The target was a DUF6415 family natural product biosynthesis protein from Streptomyces, or possibly one domain of it. The site examined combined a helical face with a stretch of loops and short strands. The binder was a 91-residue minibinder.

Target sequence: MNGTSLETQGLPLAPVTVRAAAAWFIAQPTLPRHGTVKGFEADFRKVLDALIPRAEELAAALPTDDVTAKVALAGVRKARQRLDEPEAAGLHGEVERVKQIARSVIAMCNHYDSLSGVRTCLLCDKPIEDSDAWEHYQQAGLTGGPAQPGRVHVACARTVRRP

Starting binder sequence: MSVEEIFRRFSRRFGGFMSRKMENKMRNVFRRVVGMARSDDDDDDDDDDDLDERVRRILRRFLKEFLRQKYGADFDDGDDAVEVMFDALFR

This is the structural model for those sequences.
């Protein structure tokens, strides 16, 4: 089963690359030139325009009281609110506005991963890709509650086992 | 409901979605939020129902930070995602 990729919906970047671009833009210590800001905004808008409907489709397939679905749909509302914000009067305001859009790009990628069943490593919080070596892991609750089954990267598990 | 019970409920409900590193971070966040809420409540003790309101305020601040850590999302006060998580802990 091939999944529908963001590229087949006209997105210019793969989701991993888009997440990295958004994170880079958020982390900039200096103000980019106006043209650069507009370029990033256009890319982020294209990503959100494609990703939001896909997240909504996945959420609709879950029970109406599903917490993951409800949280994702709240994220969609926040993203749409940010996309509707008017342009600011100056460069500093525009950079801050586009940083908020970039934060929604990252959030929507994370919501989409959660909705689509992508598993995350319980040790490093990074996704376990199909090509990654992983193993089952039971994480004991800090209050002594029942252990929750999960997955970890094999490399991360080796790190925990070493003194 | 005590403050310790809040974190226990959260851990029971959502602990399987957190790494050990994230769980430790969230424990520290929880302790910080509890300290802030106790400072906020030191001047108004007219009603014992204020304990429930203090607990709810603590939990919302905590869930806001959890959503930020887990999903990378910035949420404003009163955002629906925070209320969704809050309701999930008490159903």
């Amino acid at each position: 089963m091939n999944g529908t990729s963001l590229e087949t919906q006209g997105l210019p970047l793969a989701p991993v690359t888009v997440r990295a671009a958004a994170a880079w833009f958020i982390a900039q210590p200096t103000l980019p030139r106006h043209g650069t800001v507009k370029g990033f905004e256009a890319d982020f808008r294209k990503v959100l325009d494609a990703l939001i409907p896909r997240a909504e489709e996945l959420a609709a397939a879950l029970p109406t009281d599903d917490v993951t679905a409800k949280v994702a749909l709240a994220g969609v509302r926040k993203a749409r609110q940010r996309l509707d914000e008017p342009e600011a009067a100056g460069l500093h305001g525009e950079v801050e506005r586009v940083k908020q859009i970039a934060r929604s790009v990252i959030a929507m990628c994370n919501h989409y991963d959660s909705l689509s069943g992508v598993r995350t490593c319980l040790l490093c919080d990074k996704p376990i890709e199909d090509s990654d070596a992983w193993e089952h892991y039971q994480q004991a609750g800090l209050t002594g509650g029942p252990a929750q089954p999960g997955r970890v990267h094999v490399a991360c598990a080796r790190t925990v086992r070493r003194p | 409901m005590s403050v310790e019970e809040i974190f226990r409920r959260f851990s029971r409900r959502f602990g399987g979605f957190m790494s050990r590193k994230m769980e430790n971070k969230m424990r520290n966040v929880f302790r910080r939020v509890v300290g802030m809420a106790r400072s906020d409540d030191d001047d108004d003790d007219d009603d014992d129902d204020d304990l429930d309101e203090r607990v709810r305020r603590i939990l919302r601040r905590f869930l806001k930070e959890f959503l930020r850590q887990k999903y990378g999302a910035d949420f404003d006060d009163g955002d629906d995602a925070v209320e969704v998580m809050f309701d999930a802990l008490f159903r």

All structures and binding changes were computed, not measured, and reflect each variant's predicted interface. Each mutant was made from, and compared with, the best design so far, called the reference. The first reference was the starting binder, which had no reliably predicted position on the target.

## Mutant 1: position 85

With M to Y at position 85, in the fourth helix, the binder was predicted to bind more weakly than the reference. Neither design could be placed with confidence, so contacts offered no explanation. The replacement was discarded.

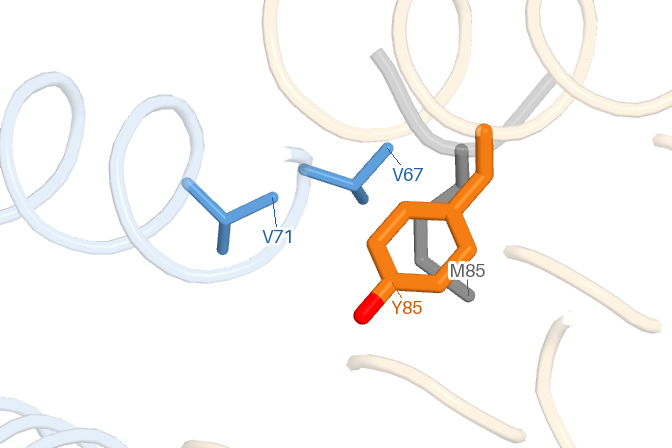
M to Y at binder position 85 near target V67 and V71, with the old side chain gray, the new one orange and target residues blue. Dashes in these pictures mark polar contacts in a single prediction; some don't hold up in repeat predictions, and the text doesn't count them.

## Mutant 2: position 8

With R to L at position 8, in the first helix, binding was expected to stay about level. Leucine removed a positive charge but found no consistent partner on the target, and it was not kept.

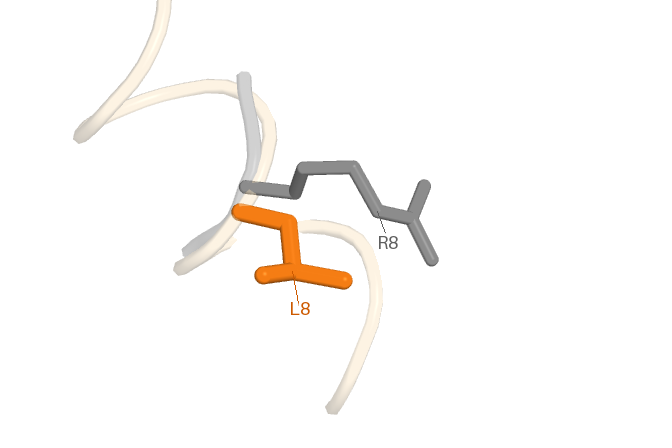
R to L at binder position 8, with the old binder laid onto the new pose and no target residue close enough to draw.

## Mutant 3: positions 20 and 75

After R to V at position 20 and F to Y at position 75, predicted affinity was higher, and the binder now had a defined placement. V20, in the second helix, packed against target L123 and formed a backbone-to-backbone hydrogen bond with target L122. The loop residue Y75 lay against target K78 and hydrogen bonded to target H111.

A compact nonpolar side chain plausibly suited the leucine patch better than arginine, while tyrosine added a hydroxyl for hydrogen bonding. Neither replacement was tested alone here. This mutant became the reference.

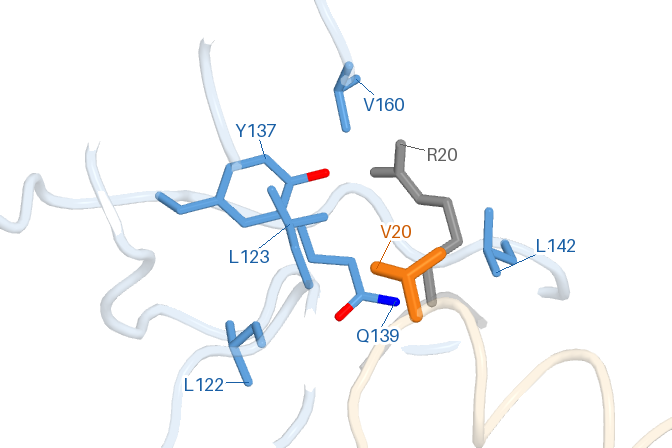
R to V at binder position 20, with target L122, L123, Y137, Q139, L142 and V160.

## Mutant 4: positions 27 and 67

R to T at position 27 with L to W at position 67 was expected to make binding much weaker. In the reference, R27 in the second helix grazed target L142 and T143, and L67 in the third grazed target V71. The mutant could no longer be placed reliably. The shorter threonine or the bulkier tryptophan may have disturbed the binder's fold or fit, but their effects could not be separated. Both were discarded.

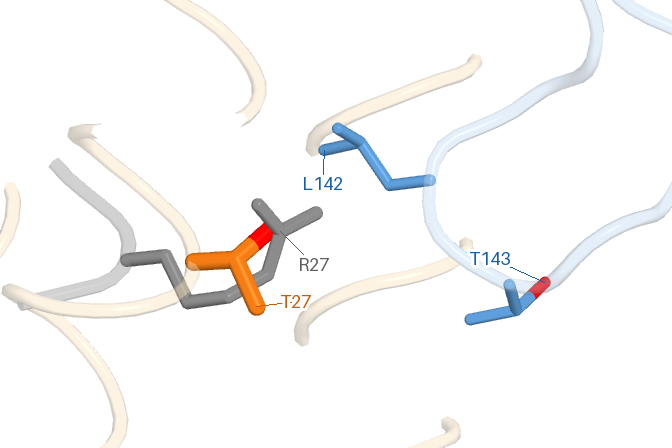
R to T at binder position 27, with target L142 and T143.

## Mutant 5: positions 7, 15 and 76

Combining F to L at position 7, G to K at position 15 and D to V at position 76 gave a far lower predicted affinity. F7 and G15, in the first helix, had lightly touched target T143 and Q148, respectively, and the loop residue D76 had brushed target K78. The mutant lost its defined placement. Such marginal contacts did not explain so large a drop, and none of the replacements was kept.

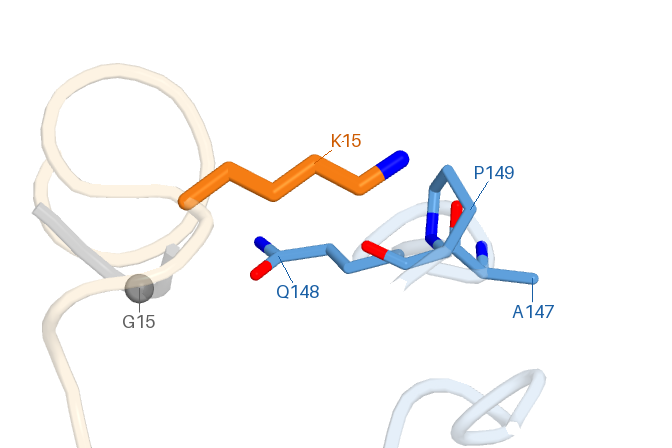
G to K at binder position 15, with the mutant laid onto the earlier pose beside target A147, Q148 and P149.

## Mutant 6: position 73

Grafting A to W at position 73 onto the reference left its modelled grip about the same. Alanine in this loop had only grazed target A107. Tryptophan packed against target A74, G75 and K78 and hydrogen bonded to target H111. The added contact brought no evident benefit, and alanine stayed.

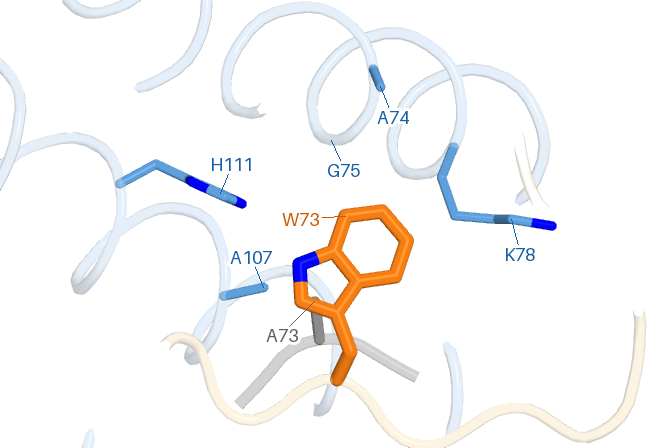
A to W at binder position 73, with target A74, G75, K78, A107 and H111.

## Mutant 7: position 11

With S to E at position 11, in the first helix, the binder was predicted to bind more tightly. Serine had only skimmed target Q148. Glutamate packed against target G141, L142 and A147 and hydrogen bonded to the L142 backbone, suggesting that its carboxylate could anchor this target loop.

Elsewhere, binder R13 gained packing with target V67, binder V20 with target Y137, and binder R27 bonded to the backbone of target A140. Binder S19 lost its packing with target D125, and binder R91 no longer lay near the like-charged target K70. This mutant became the reference.

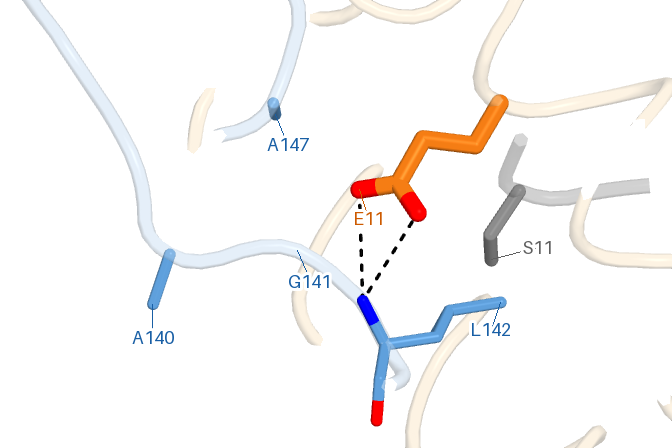
S to E at binder position 11, with target A140, G141, L142 and A147.

## Mutant 8: position 73

With A to D at position 73, binding was expected to increase. Where alanine had only brushed target A107, aspartate formed salt bridges with target K78 and R82 and packed against target R103 and A107. Its negative charge probably suited this basic patch in a way that tryptophan's bulk had not.

Binder D74 also gained a backbone hydrogen bond to target K78, and binder R27 bonded to the backbone of target G141, while binder M85 lost packing with target V71. This mutant became the reference.

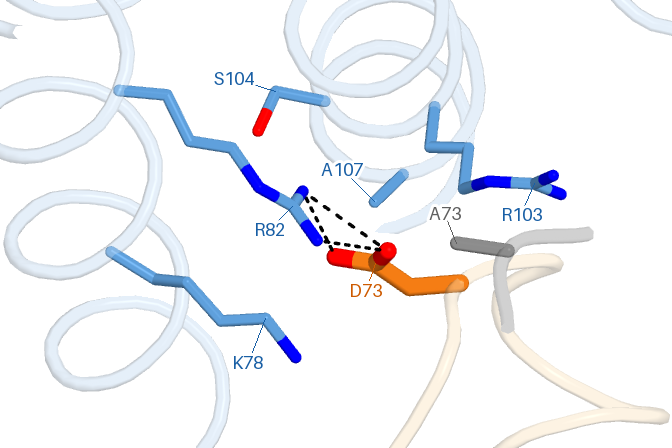
A to D at binder position 73, with target K78, R82, R103, S104 and A107.

## Mutant 9: positions 73, 74 and 80

After D to N at position 73, D to S at position 74 and D to P at position 80, predicted affinity was about the same. N73 traded the salt bridges for a hydrogen bond to target R82. S74 lost a salt bridge with target R103, kept the backbone bond to target K78, and hydrogen bonded to target R82 and Q100. P80, in the fourth helix, lost a salt bridge with target R77.

Neutral hydrogen bonds may have compensated for the lost charge pairs, so these acids appeared helpful at most, not essential. The reference was unchanged.

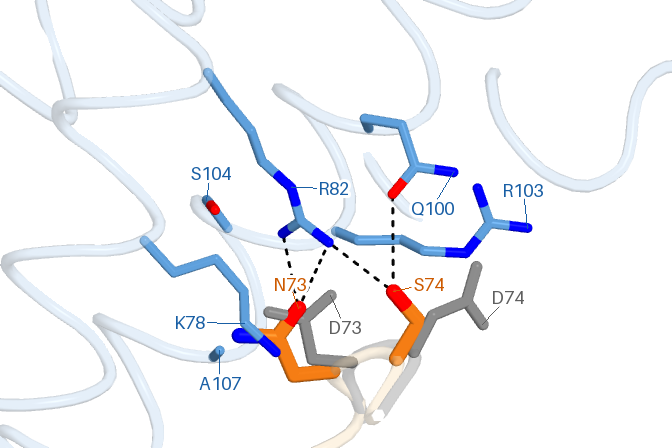
D to N at binder position 73 and D to S at 74, with target K78, R82, Q100, R103, S104 and A107.

## Mutant 10: positions 8 and 21

R to E at position 8 with K to R at position 21 was expected to make binding neither stronger nor weaker. The charge reversal removed a faint contact with target T143. In the second helix, R21 just reached target C124 and D125, where lysine had made no lasting contact. Both positions seemed peripheral, and neither replacement was kept.

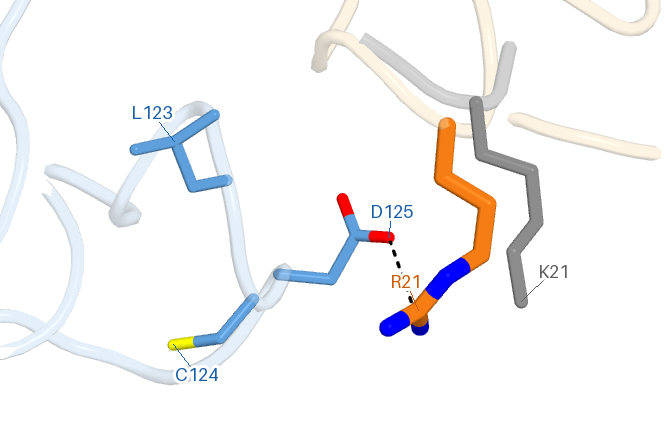
K to R at binder position 21, with target L123, C124 and D125.

## Mutant 11: position 23

E to L at position 23, in the second helix, gave a predicted affinity similar to the reference's. Glutamate had packed against target Q139 and G141 and hydrogen bonded to the G141 backbone. Leucine packed against target Q139 and L142, perhaps offsetting the lost bond with nonpolar contact. Glutamate stayed.

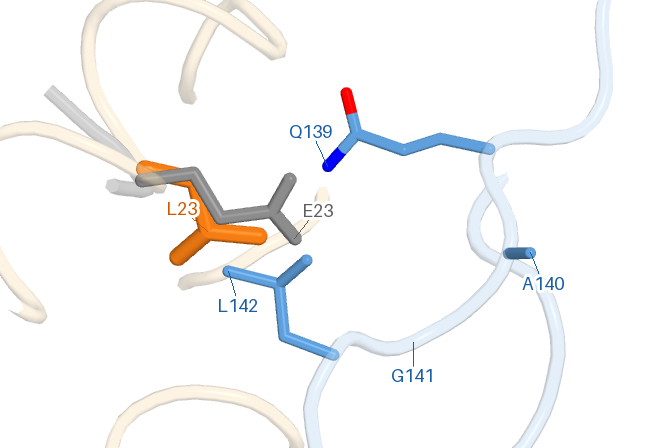
E to L at binder position 23, with target Q139, A140, G141 and L142.

## Mutant 12: position 75

Reverting Y to F at position 75 left the modelled grip about unchanged. By this stage tyrosine only skimmed target K78 and H111, and phenylalanine skimmed K78 alone. Binder R27 exchanged its bond to target G141 for packing with target L142. The hydroxyl seemed dispensable in this background, although tyrosine remained in the reference.

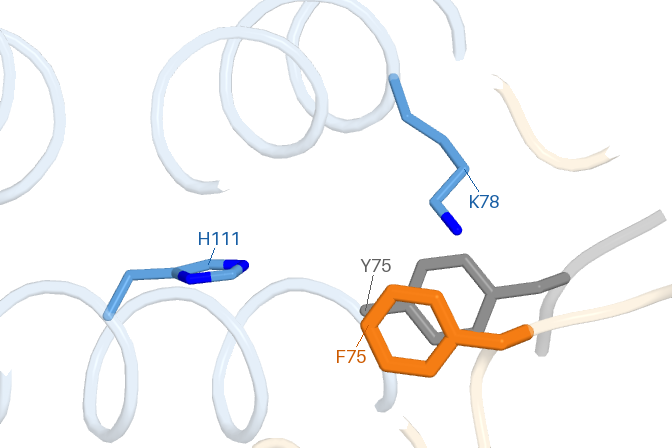
Y to F at binder position 75, with target K78 and H111.

## Mutant 13: position 19

With S to T at position 19, in a loop, predicted binding was on par with the reference. Both residues packed against target L122 and hydrogen bonded to target D125, consistent with their shared hydroxyl. Threonine added packing with D125, while binder R91 came near the like-charged target K70. Serine stayed.

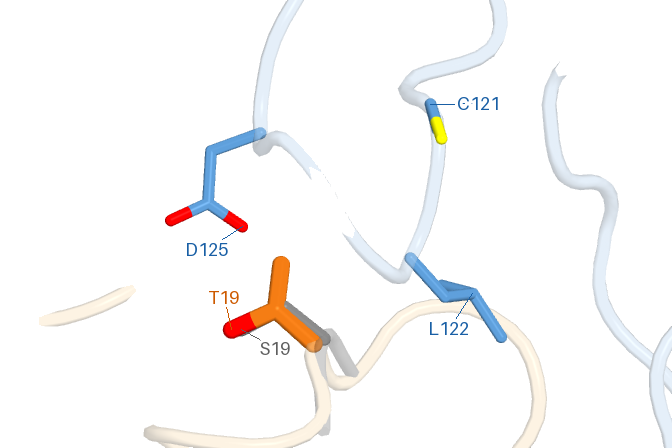
S to T at binder position 19, with target C121, L122 and D125.

## Mutant 14: positions 11, 85 and 90

With E to D at position 11, M to V at position 85 and F to L at position 90, binding was expected to increase. D11 kept glutamate's contacts and added hydrogen bonds to the side chain and backbone of target T143. Binder D11 and G16 also formed backbone-to-backbone bonds with target Q148.

In the fourth helix, position 85 still only grazed target V67 and V71, and position 90 still had no stable partner. The contacts pointed to the shorter acid drawing the target loop closer, but no mutant isolated that effect. All three replacements entered the reference.

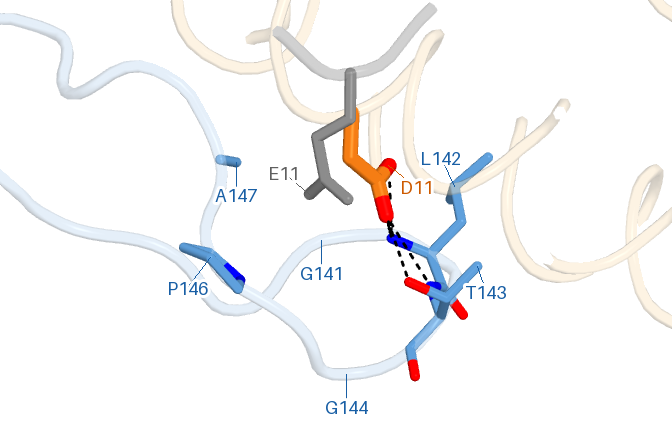
E to D at binder position 11, with target G141, L142, T143, G144, P146 and A147.

## Mutant 15: positions 11, 73 and 84

After D to S at position 11, D to G at position 73 and V to I at position 84, predicted affinity was lower. S11 lost the hydrogen bond network and only brushed target T143. G73 lost the salt bridges with target K78 and R82, although binder D74 picked up R82. I84 packed against target K70 and V71, as valine had.

Binder F10, G16 and M18 also lost contacts with target L142, Q148 and Q139, respectively. Removing the acids was the likely cause, in line with the earlier gains at both positions, but their shares were unresolved. The mutant was discarded.

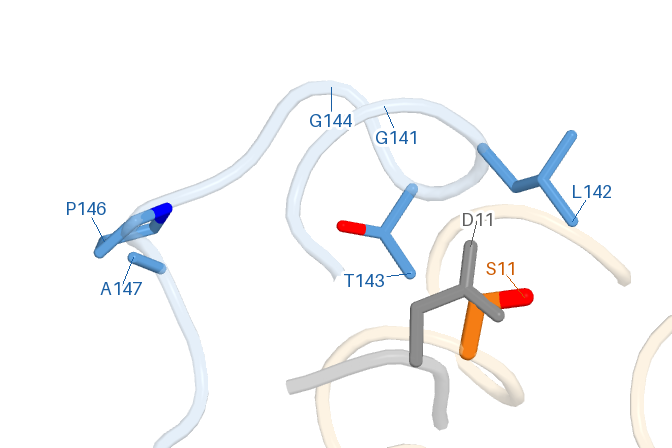
D to S at binder position 11, with target G141, L142, T143, G144, P146 and A147.

## Mutant 16: positions 21 and 80

K to R at position 21 with D to E at position 80 was expected to leave binding about level. R21 lost lysine's faint contact with target D125. E80 kept the salt bridge with target R77 and added packing with target A74.

Binder D73 lost its salt bridges and packing, while binder D74 paired with target K78, suggesting that neighboring acids could partly substitute for each other. Binder G16 and V20 gained contacts with target R119 and L122, respectively. The reference was unchanged.

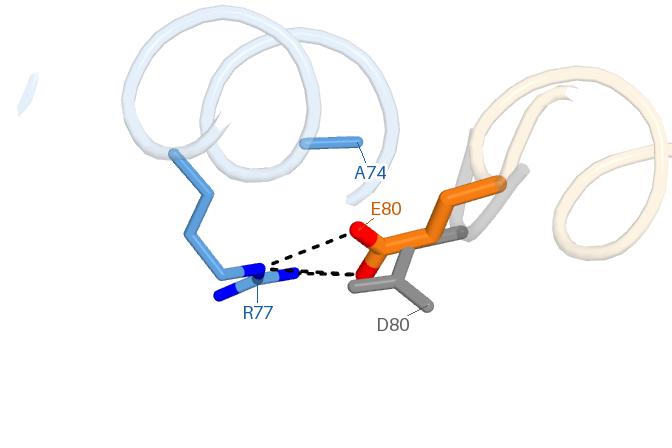
D to E at binder position 80, with target A74 and R77.

## Mutant 17: position 21

Alone, K to R at position 21 gave about the same predicted affinity as the reference. Arginine formed a salt bridge with target D125, which lysine had only grazed. This pairing had been absent from the other R21 mutants and may have been too exposed or mobile to matter. Lysine stayed.

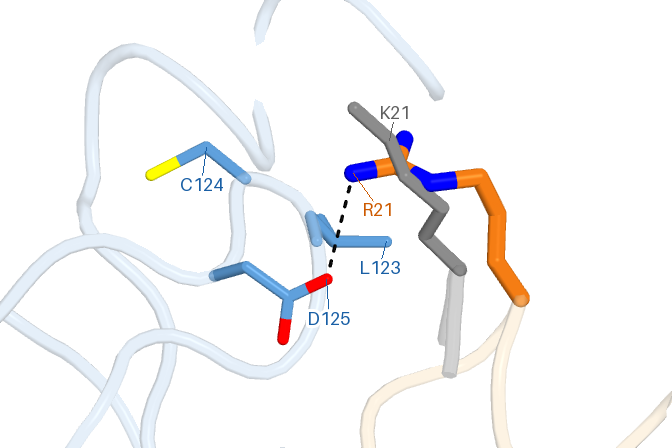
K to R at binder position 21, with target L123, C124 and D125.

## Best design and target preferences

Mutant 14 was the best design overall, with a confidently modelled interface and far stronger predicted binding than the start. It carried S to D at position 11, R to V at 20, A to D at 73, F to Y at 75, M to V at 85 and F to L at 90.

Final binder sequence: MSVEEIFRRFDRRFGGFMSVKMENKMRNVFRRVVGMARSDDDDDDDDDDDLDERVRRILRRFLKEFLRQKYGDDYDDGDDAVEVVFDALLR

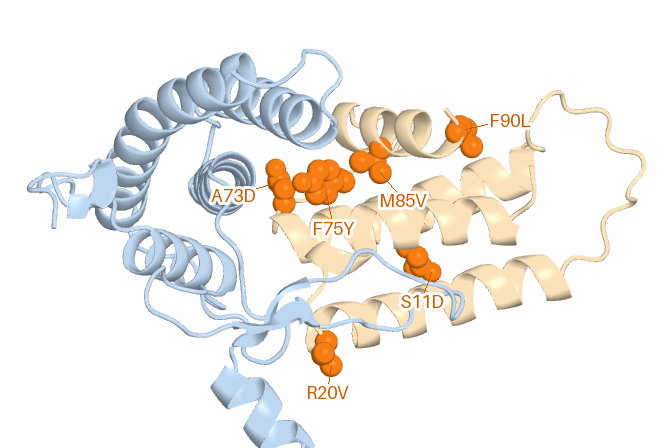
The whole final complex, with the target pale blue, the binder pale orange and side chains that differ from the start as orange spheres.

On the target's loops, the predictions favored an acid at binder position 11, with aspartate bonding to target L142 and T143. Binder F10, F30 and F62 supplied aromatic packing around L142, though they were never varied. The best design also placed a small nonpolar residue at position 20, against target Y137, and a hydroxyl at position 19, for target D125.

On the helical face, the predictions favored aspartate over alanine at position 73. Binder D73, D74, D79 and D80 together met target R77, K78, R82 and R103, although neutral hydrogen bonding residues were tolerated at 73 and 74. Binder Y71 and V84 packed around target V71.

The predictions disfavored stripping the acids from positions 11 and 73 together, and tyrosine at position 85 in the starting binder. The combined replacements at 27 and 67, and at 7, 15 and 76, fared worst. Extra bulk at 73 and an added salt bridge at 21 brought no predicted gain.